The target was glutamyl-tRNA amidotransferase from Candidatus Moranbacteria.

Target sequence: MNLHEQIETDLKSALKSGEKEKAGALRFLIAAIKNFQIEKKAQDEQYLSDDDVISVLKRQAKQRKDSIIQYEKGSRAELAEKEKKELAILENYLPAQMGENEVRKIVEAKMEELGISDKSGFGRLMGAVMKEAQGKAEGDVVKKIVDEKLSSSQS

Starting binder: MSPRDRRRAARYLREARGYADNIERHLPKVQNPDSHADLRHAAGRIINVDEHRAPELSADDLENVVINAEQKQRILDAVLAAYEASQ

Here is the predicted structure of the unmutated complex.
Amino acid sequence: MNLHEQIETDLKSALKSGEKEKAGALRFLIAAIKNFQIEKKAQDEQYLSDDDVISVLKRQAKQRKDSIIQYEKGSRAELAEKEKKELAILENYLPAQMGENEVRKIVEAKMEELGISDKSGFGRLMGAVMKEAQGKAEGDVVKKIVDEKLSSSQS
Amino acid sequence: MSPRDRRRAARYLREARGYADNIERHLPKVQNPDSHADLRHAAGRIINVDEHRAPELSADDLENVVINAEQKQRILDAVLAAYEASQ
Repeated sequence: MNLHEQIETDLKSALKSGEKEKAGALRFLIAAIKNFQIEKKAQDEQYLSDDDVISVLKRQAKQRKDSIIQYEKGSRAELAEKEKKELAILENYLPAQMGENEVRKIVEAKMEELGISDKSGFGRLMGAVMKEAQGKAEGDVVKKIVDEKLSSSQS
Repeated sequence: MSPRDRRRAARYLREARGYADNIERHLPKVQNPDSHADLRHAAGRIINVDEHRAPELSADDLENVVINAEQKQRILDAVLAAYEASQ
């Protein structure tokens, strides 16, 4: 069962069991998924790919994190807590994400392991790091760090 | 209309325009070009429930637009809460 189908199933279950906060969070998520389908002109497909759903999830989670900050600044702790509960619900569908320092350690280890020190090895290094991270690191973060390491080793 | 009522209406209009502008910024990634202006206006107006502006949308499409408008209202509410505390 792909992630999109799982989320729809979980919404139905949350509605049936009276879990109103979970149902609310999943309803917003499904609406964002439908918007993404329209944007990609994929309305004829029943379900998005897992990668696309993860992209929508990350955007939705960021919106919750931003609202938490704003409600805390506004001394609205009850509303910030509601956003935190919804954030936790969304994060259950995301793979754990590595921090930048953890990615840097993996890049350095793979450079030493594979003997890669210049840009001719960029593709090999990227592939090895992404494989080691097992989907827990964003490609843009890995690319940034690989570029930094391969560039600084040349100078 | 009293001066106070006129200021309140102007503030609500500014907020509705800001919400509509935010949807307009992101809507091209969601909508086909031929219906964007009407849908953008309808999305901004959905907070007030104007069913006459959505004859071409399915019930699912309209429900989705309403849900997205509700989410954007929550974002606005959070920003306003921080603003009030900063006075």

Every structure and outcome described here was predicted by computation, and none was measured.

## Trial 1: p.Asn64Glu

The replacement p.Asn64Glu put a negative charge on binder helix 3. Asn64 had no assignable contacts, since the starting design lacked a reliable pose. The variant underperformed in silico and was dropped. It could not be placed reliably either, so no contacts explained the difference.

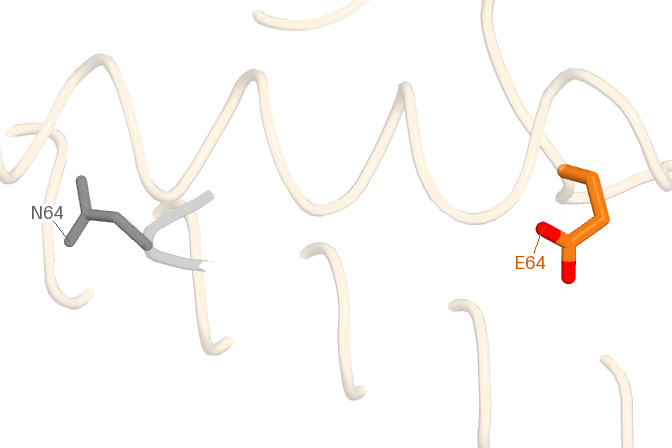
Close-up of p.Asn64Glu with the old binder overlaid on the new pose, old side chain gray and new orange; target residues, otherwise blue, are too distant to appear. Each close-up shows one of several predicted models, with close polar atoms joined by dashes; a bond that most other predictions lack is treated as absent in the text.

## Trial 2: p.Val49Ile

In binder helix 2, p.Val49Ile added one carbon to a hydrophobic side chain whose contacts were likewise unknown. The predicted effect was large and positive, making this the best design so far. The binder now took a well-defined pose, although Ile49 made no consistent contact with the target. Isoleucine may have improved the binder's own packing and so steadied its binding face.

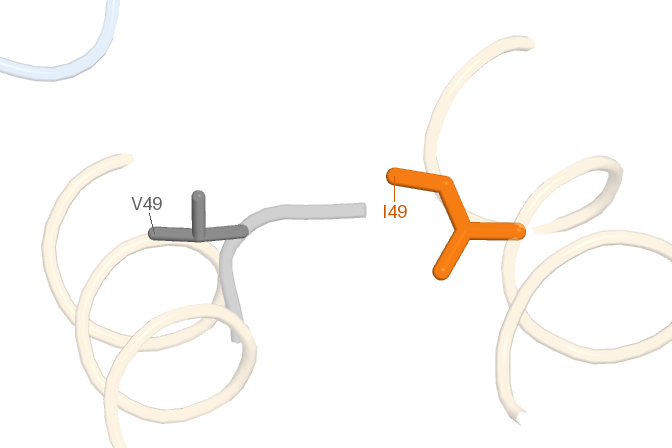
The p.Val49Ile site, with the old binder overlaid on the new pose and no target residue in range.

## Trial 3: p.Ala78Glu

Ala78, in binder helix 3, lay against target Ser67 and Tyr71 before p.Ala78Glu made it longer and acidic. This variant greatly underperformed the best design so far in silico. No dependable pose remained, probably because a snug spot suited to a methyl group could not house glutamate.

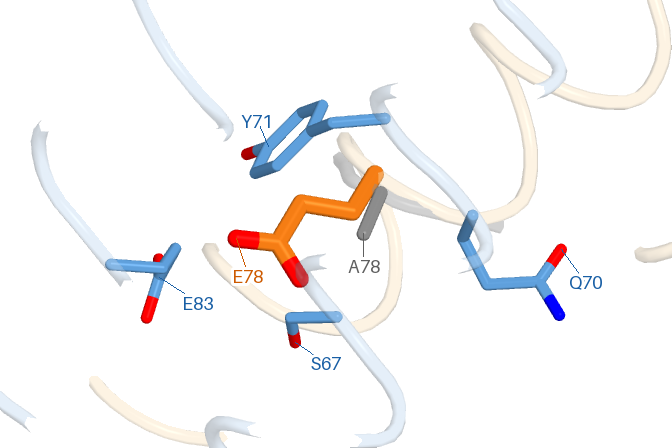
The p.Ala78Glu variant on the earlier pose, with target Ser67, Gln70, Tyr71 and Glu83.

## Trial 4: p.Asn64Gln

Binder Asn64 rested against target Lys34, and p.Asn64Gln extended its amide by one carbon. The variant outperformed the best design so far in silico and was carried forward.

Gln64 kept the Lys34 contact, touched target Ala31, and formed hydrogen bonds to the Ala31 backbone and target Asn35. Binder Asn68 traded its contacts with Ala31 for a hydrogen bond to Asn35, while binder Ala82 reached target Lys73. The longer side chain probably placed the amide better among these polar partners.

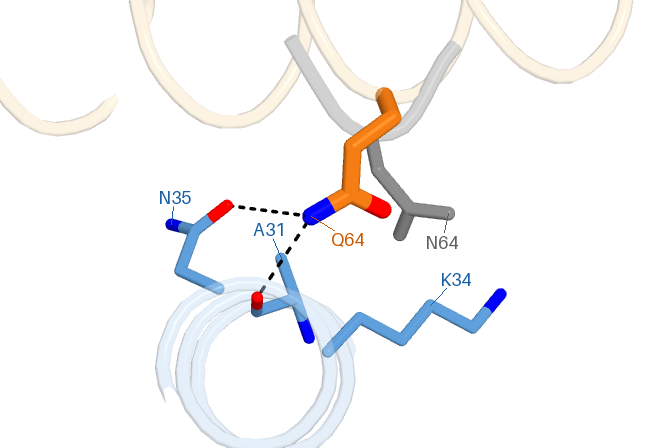
Close-up of p.Asn64Gln with target Ala31, Lys34 and Asn35.

## Trial 5: p.Pro33Gly

The replacement p.Pro33Gly altered a residue at the start of binder helix 2 that had no regular target partner. Its predicted effect was strongly negative, and the binder could no longer be placed with confidence. Proline restricts the backbone whereas glycine frees it, so the helix may have lost rigidity that positioned its neighbours.

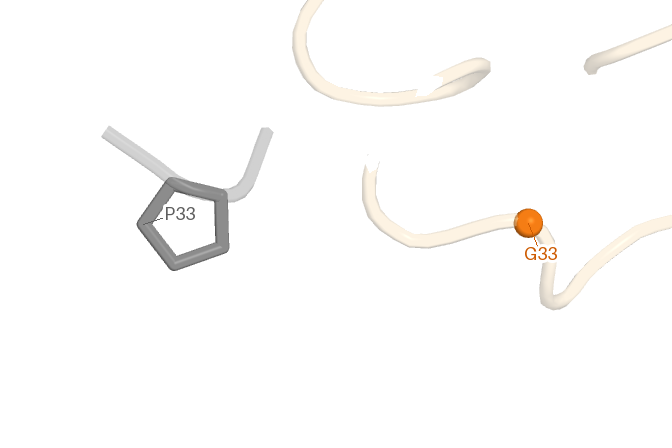
The p.Pro33Gly variant on the earlier pose, with no target residue near enough to draw.

## Trial 6: p.Arg74Trp

With p.Arg74Trp, binder helix 3 exchanged a positive charge for a bulky aromatic group. Arg74 had leaned on target Phe28 and formed salt bridges with Glu83 and Glu86, despite the target's positive Arg64 and Lys82 nearby. In silico, the variant underperformed by a wide margin. Its pose was uncertain, suggesting that an aromatic ring near Phe28 could not make up for the salt bridges.

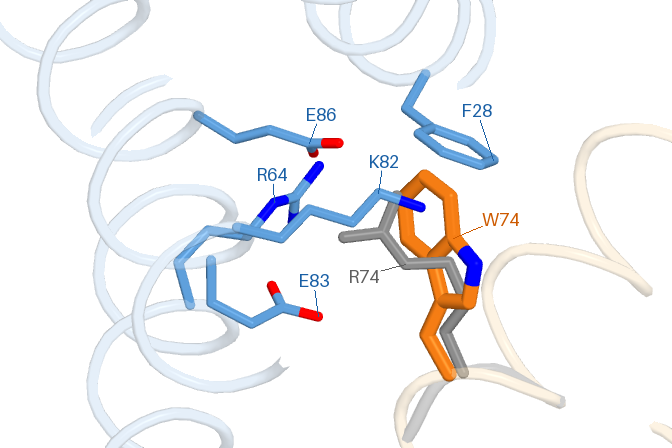
The p.Arg74Trp variant on the earlier pose, with target Phe28, Arg64, Lys82, Glu83 and Glu86.

## Trial 7: p.Ala78Phe

Binder Ala78, now touching target Ser67, Gln70 and Tyr71, received an aromatic ring through p.Ala78Phe. The predicted effect was sharply negative. No trustworthy pose emerged, and the likely reason was too little room for the ring between the binder and target helices.

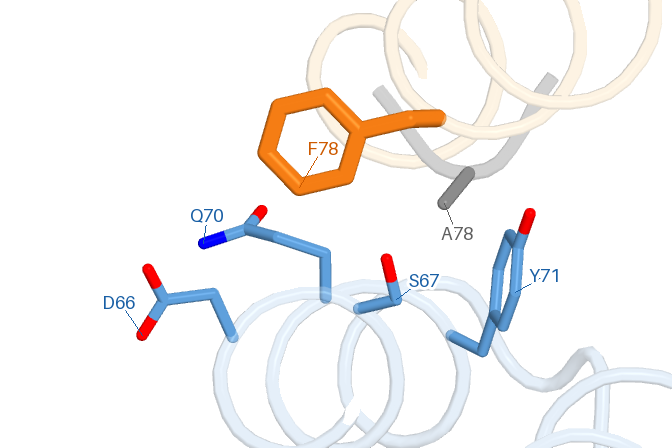
Close-up of p.Ala78Phe with target Asp66, Ser67, Gln70 and Tyr71.

## Trial 8: p.Ala78Val

The replacement p.Ala78Val put a branched side chain where alanine met target Ser67, Gln70 and Tyr71. It underperformed heavily in silico. Val78 kept those partners, but binder Gln71 lost its hydrogen bond to target Gln60, and binder Ala82 parted from target Gln70 and Lys73. Even this modest bulk may have wedged the helices apart, and valine also suits a helix less well than alanine.

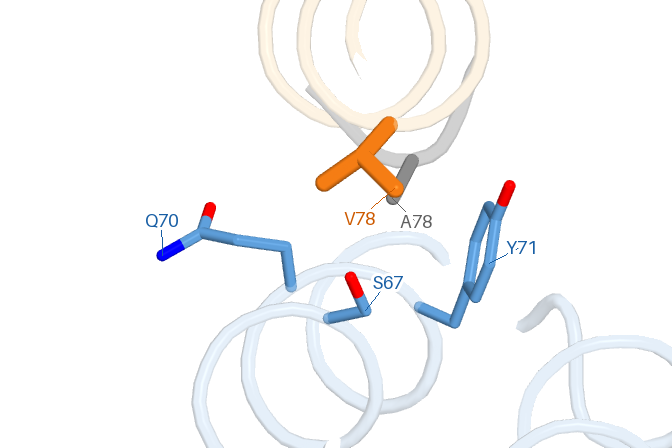
Close-up of p.Ala78Val with target Ser67, Gln70 and Tyr71.

## Trial 9: p.Ala82Met

One turn further along binder helix 3, p.Ala82Met lengthened a residue that contacted target Gln70 and Lys73. A large negative effect was predicted. Met82 touched the same residues, so the contacts did not explain the result.

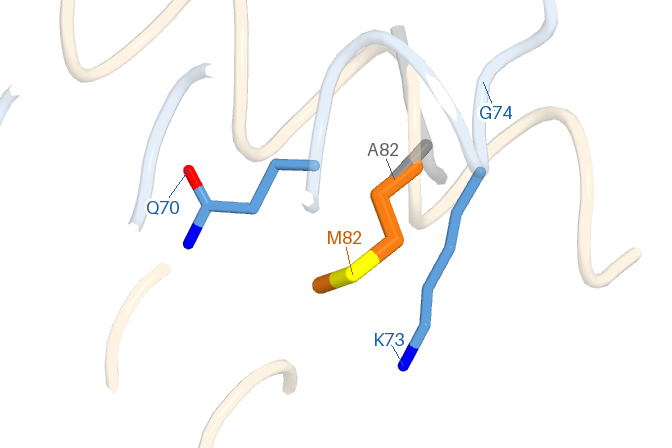
Close-up of p.Ala82Met with target Gln70, Lys73 and Gly74.

## Trial 10: p.Val79Gly

Val79 in binder helix 3 only grazed target Gln70, and p.Val79Gly removed its side chain. The predicted effect was positive, and the variant became the best design so far.

Gly79 also just brushed Gln70, but contacts changed elsewhere. Binder Asn32 reached target Gln70, and binder Asp34 formed a salt bridge with target Lys62 while nearing the like-charged Asp66. Binder Asn68 and Gln71 lost their hydrogen bonds to target Asn35 and Gln60, and binder Glu70 eased away from target Phe28. Removing bulk may have let the start of helix 2 settle closer, outweighing those losses.

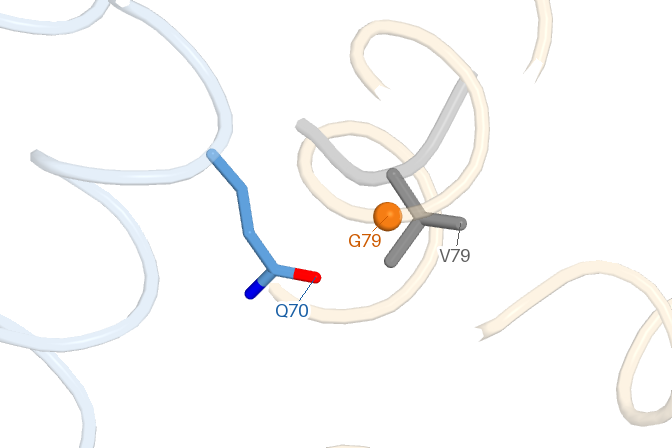
Close-up of p.Val79Gly with target Gln70.

## Trial 11: p.Arg53Tyr

In binder helix 2, p.Arg53Tyr replaced an arginine that lay along target Ile38 and Lys41 and hydrogen-bonded to the Ile38 backbone. The variant greatly underperformed the best design so far in silico. Tyr53 found no lasting partner and the pose shifted, with binder Asn32 and Ser35 losing target Gln70, and binder Asp38 losing its packing against target Gln63. Arginine's reach and hydrogen-bond donors probably anchored this end of the helix.

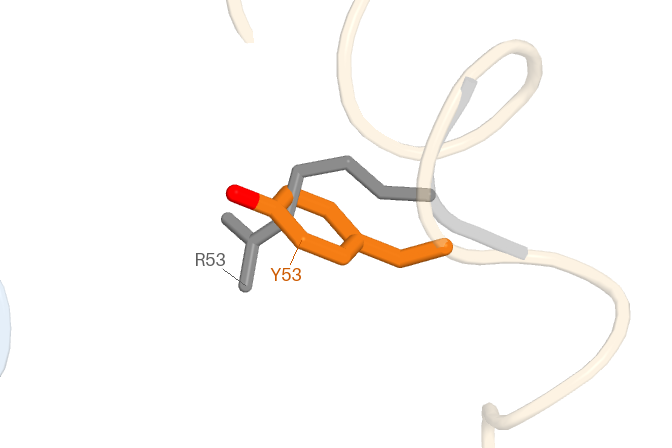
The p.Arg53Tyr site, with the old binder overlaid on the new pose and no target residue in range.

## Trial 12: p.Ala82Gln

Binder Ala82 sat against target Gln70 when p.Ala82Gln gave it a long polar side chain. The predicted effect was about neutral, and alanine was retained. Gln82 touched target Gln70 and Lys73, and binder Ala85 met target Gly74. The site apparently had room for glutamine, but the added contacts brought no clear benefit.

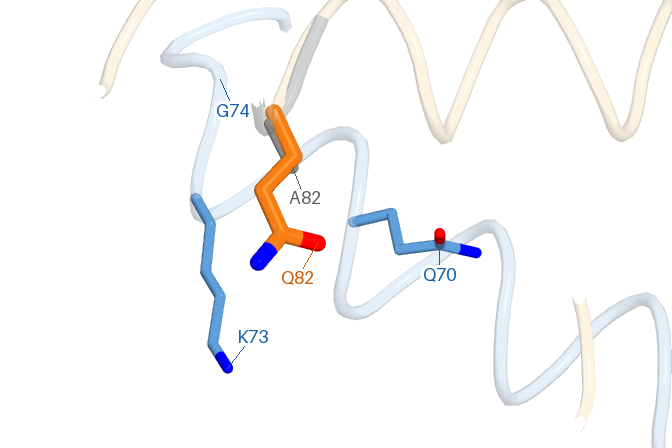
Close-up of p.Ala82Gln with target Gln70, Lys73 and Gly74.

## Trial 13: p.Glu70Leu

The replacement p.Glu70Leu put a hydrophobic residue on binder helix 3 where glutamate skimmed target Phe28. It underperformed markedly in silico. Leu70 did pack against Phe28, and hydrogen bonds formed from binder Gln64 to target Ala31 and Asn35, and from binder Asn68 to Asn35. However, binder Asn32 and Ser35 lost target Gln70, suggesting that helix 3 gained contact at the expense of the start of helix 2.

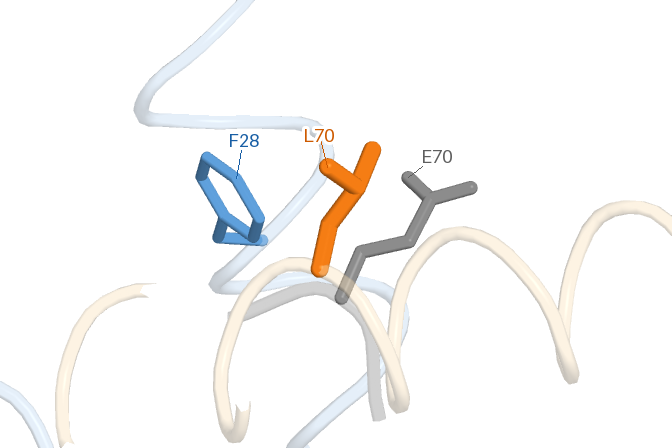
Close-up of p.Glu70Leu with target Phe28.

## Trial 14: p.Asp61Leu

Asp61, early in binder helix 3, made only glancing contact with target Lys34, Ile38 and Gln43 before p.Asp61Leu removed its charge. The predicted effect was strongly negative. Leu61 had no stable target contact, and although binder Ala85 reached target Gly74, binder Asn32 and Ser35 lost target Gln70. Aspartate may have offered a loose attraction to Lys34 or stabilised the start of its own helix.

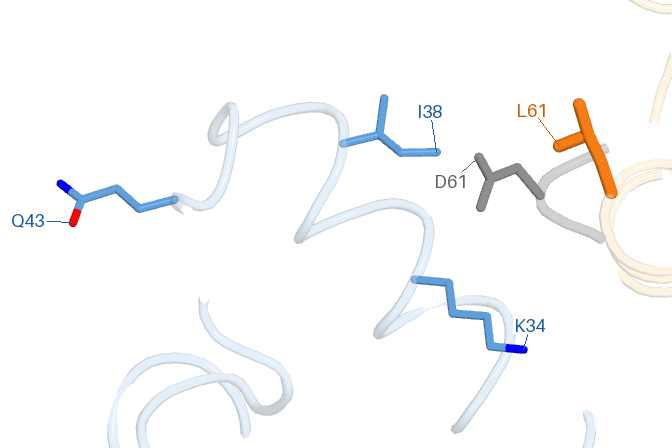
Close-up of p.Asp61Leu with target Lys34, Ile38 and Gln43.

## Trial 15: p.Arg74Glu

Binder Arg74 paired with target Glu83 and Glu86, touched Phe28 and shared a backbone hydrogen bond with Tyr71; p.Arg74Glu reversed its charge. The variant underperformed severely in silico and had no credible pose. Repulsion from the target's glutamates probably outweighed any attraction to its Arg64 and Lys82.

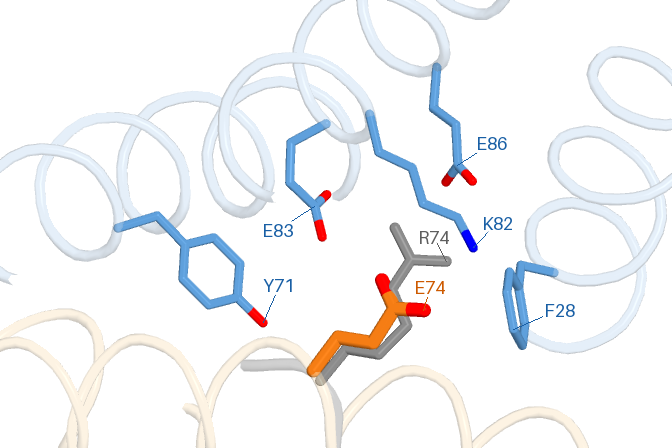
The p.Arg74Glu variant on the earlier pose, with target Phe28, Tyr71, Lys82, Glu83 and Glu86.

## Trial 16: p.Ser35Gln

In binder helix 2, p.Ser35Gln lengthened a residue that hydrogen-bonded to target Gln70. In silico, the variant was roughly level with the best design so far, and serine stayed. Gln35 rested on target Asp66 instead. Binder Ala82 gained target Lys73, while binder Asn32 and Asp38 lost packing against target Gln70 and Gln63, so gains and losses seemingly cancelled.

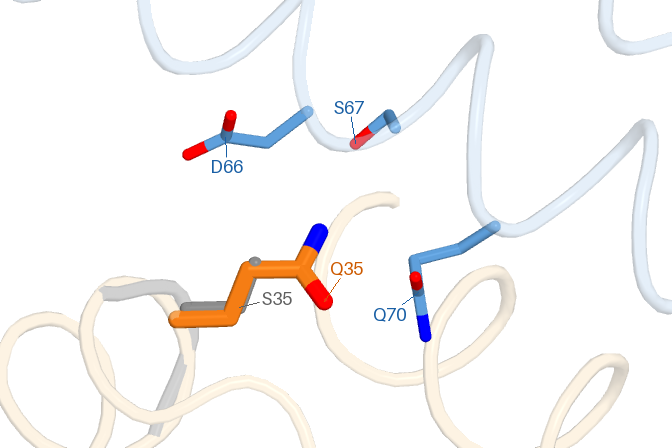
Close-up of p.Ser35Gln with target Asp66, Ser67 and Gln70.

## What the predictions favored

The best design overall carried p.Val49Ile, p.Asn64Gln and p.Val79Gly. It far outperformed the starting binder in silico and had a confidently predicted interface.

Final binder: MSPRDRRRAARYLREARGYADNIERHLPKVQNPDSHADLRHAAGRIINIDEHRAPELSADDLEQVVINAEQKQRILDAGLAAYEASQ

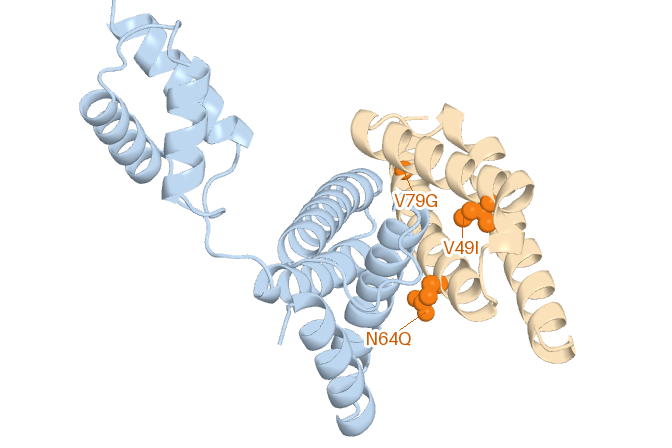
The final complex, with the target pale blue, the binder pale orange and the side chains that differ from the start as orange spheres.

On binder helix 3, the predictions favored arginine at 74, bridging target Glu83 and Glu86 beside Phe28, and a small alanine at 78 against target Ser67 and Tyr71. They also favored glutamine's longer amide at 64, by target Lys34 and Asn35. Binder Ile67, Asn68, Gln71 and Ile75 lined the same face but were not varied.

On binder helix 2, arginine at 53 held the backbone of target Ile38. At the other end, the polar binder residues Asn32, Asp34, Ser35 and Asp38 met target Lys62, Gln63 and Gln70. Several binder positions mattered despite little or no target contact, with Ile49, Pro33, Asp61, Glu70 and Gly79 each preferred to the one alternative compared.

The predictions argued against enlarging binder Ala78, giving up Arg53 or Arg74, or placing glycine at 33, leucine at 61 or 70, or methionine at 82. Glutamine was tolerated at binder positions 35 and 82, without a predicted gain.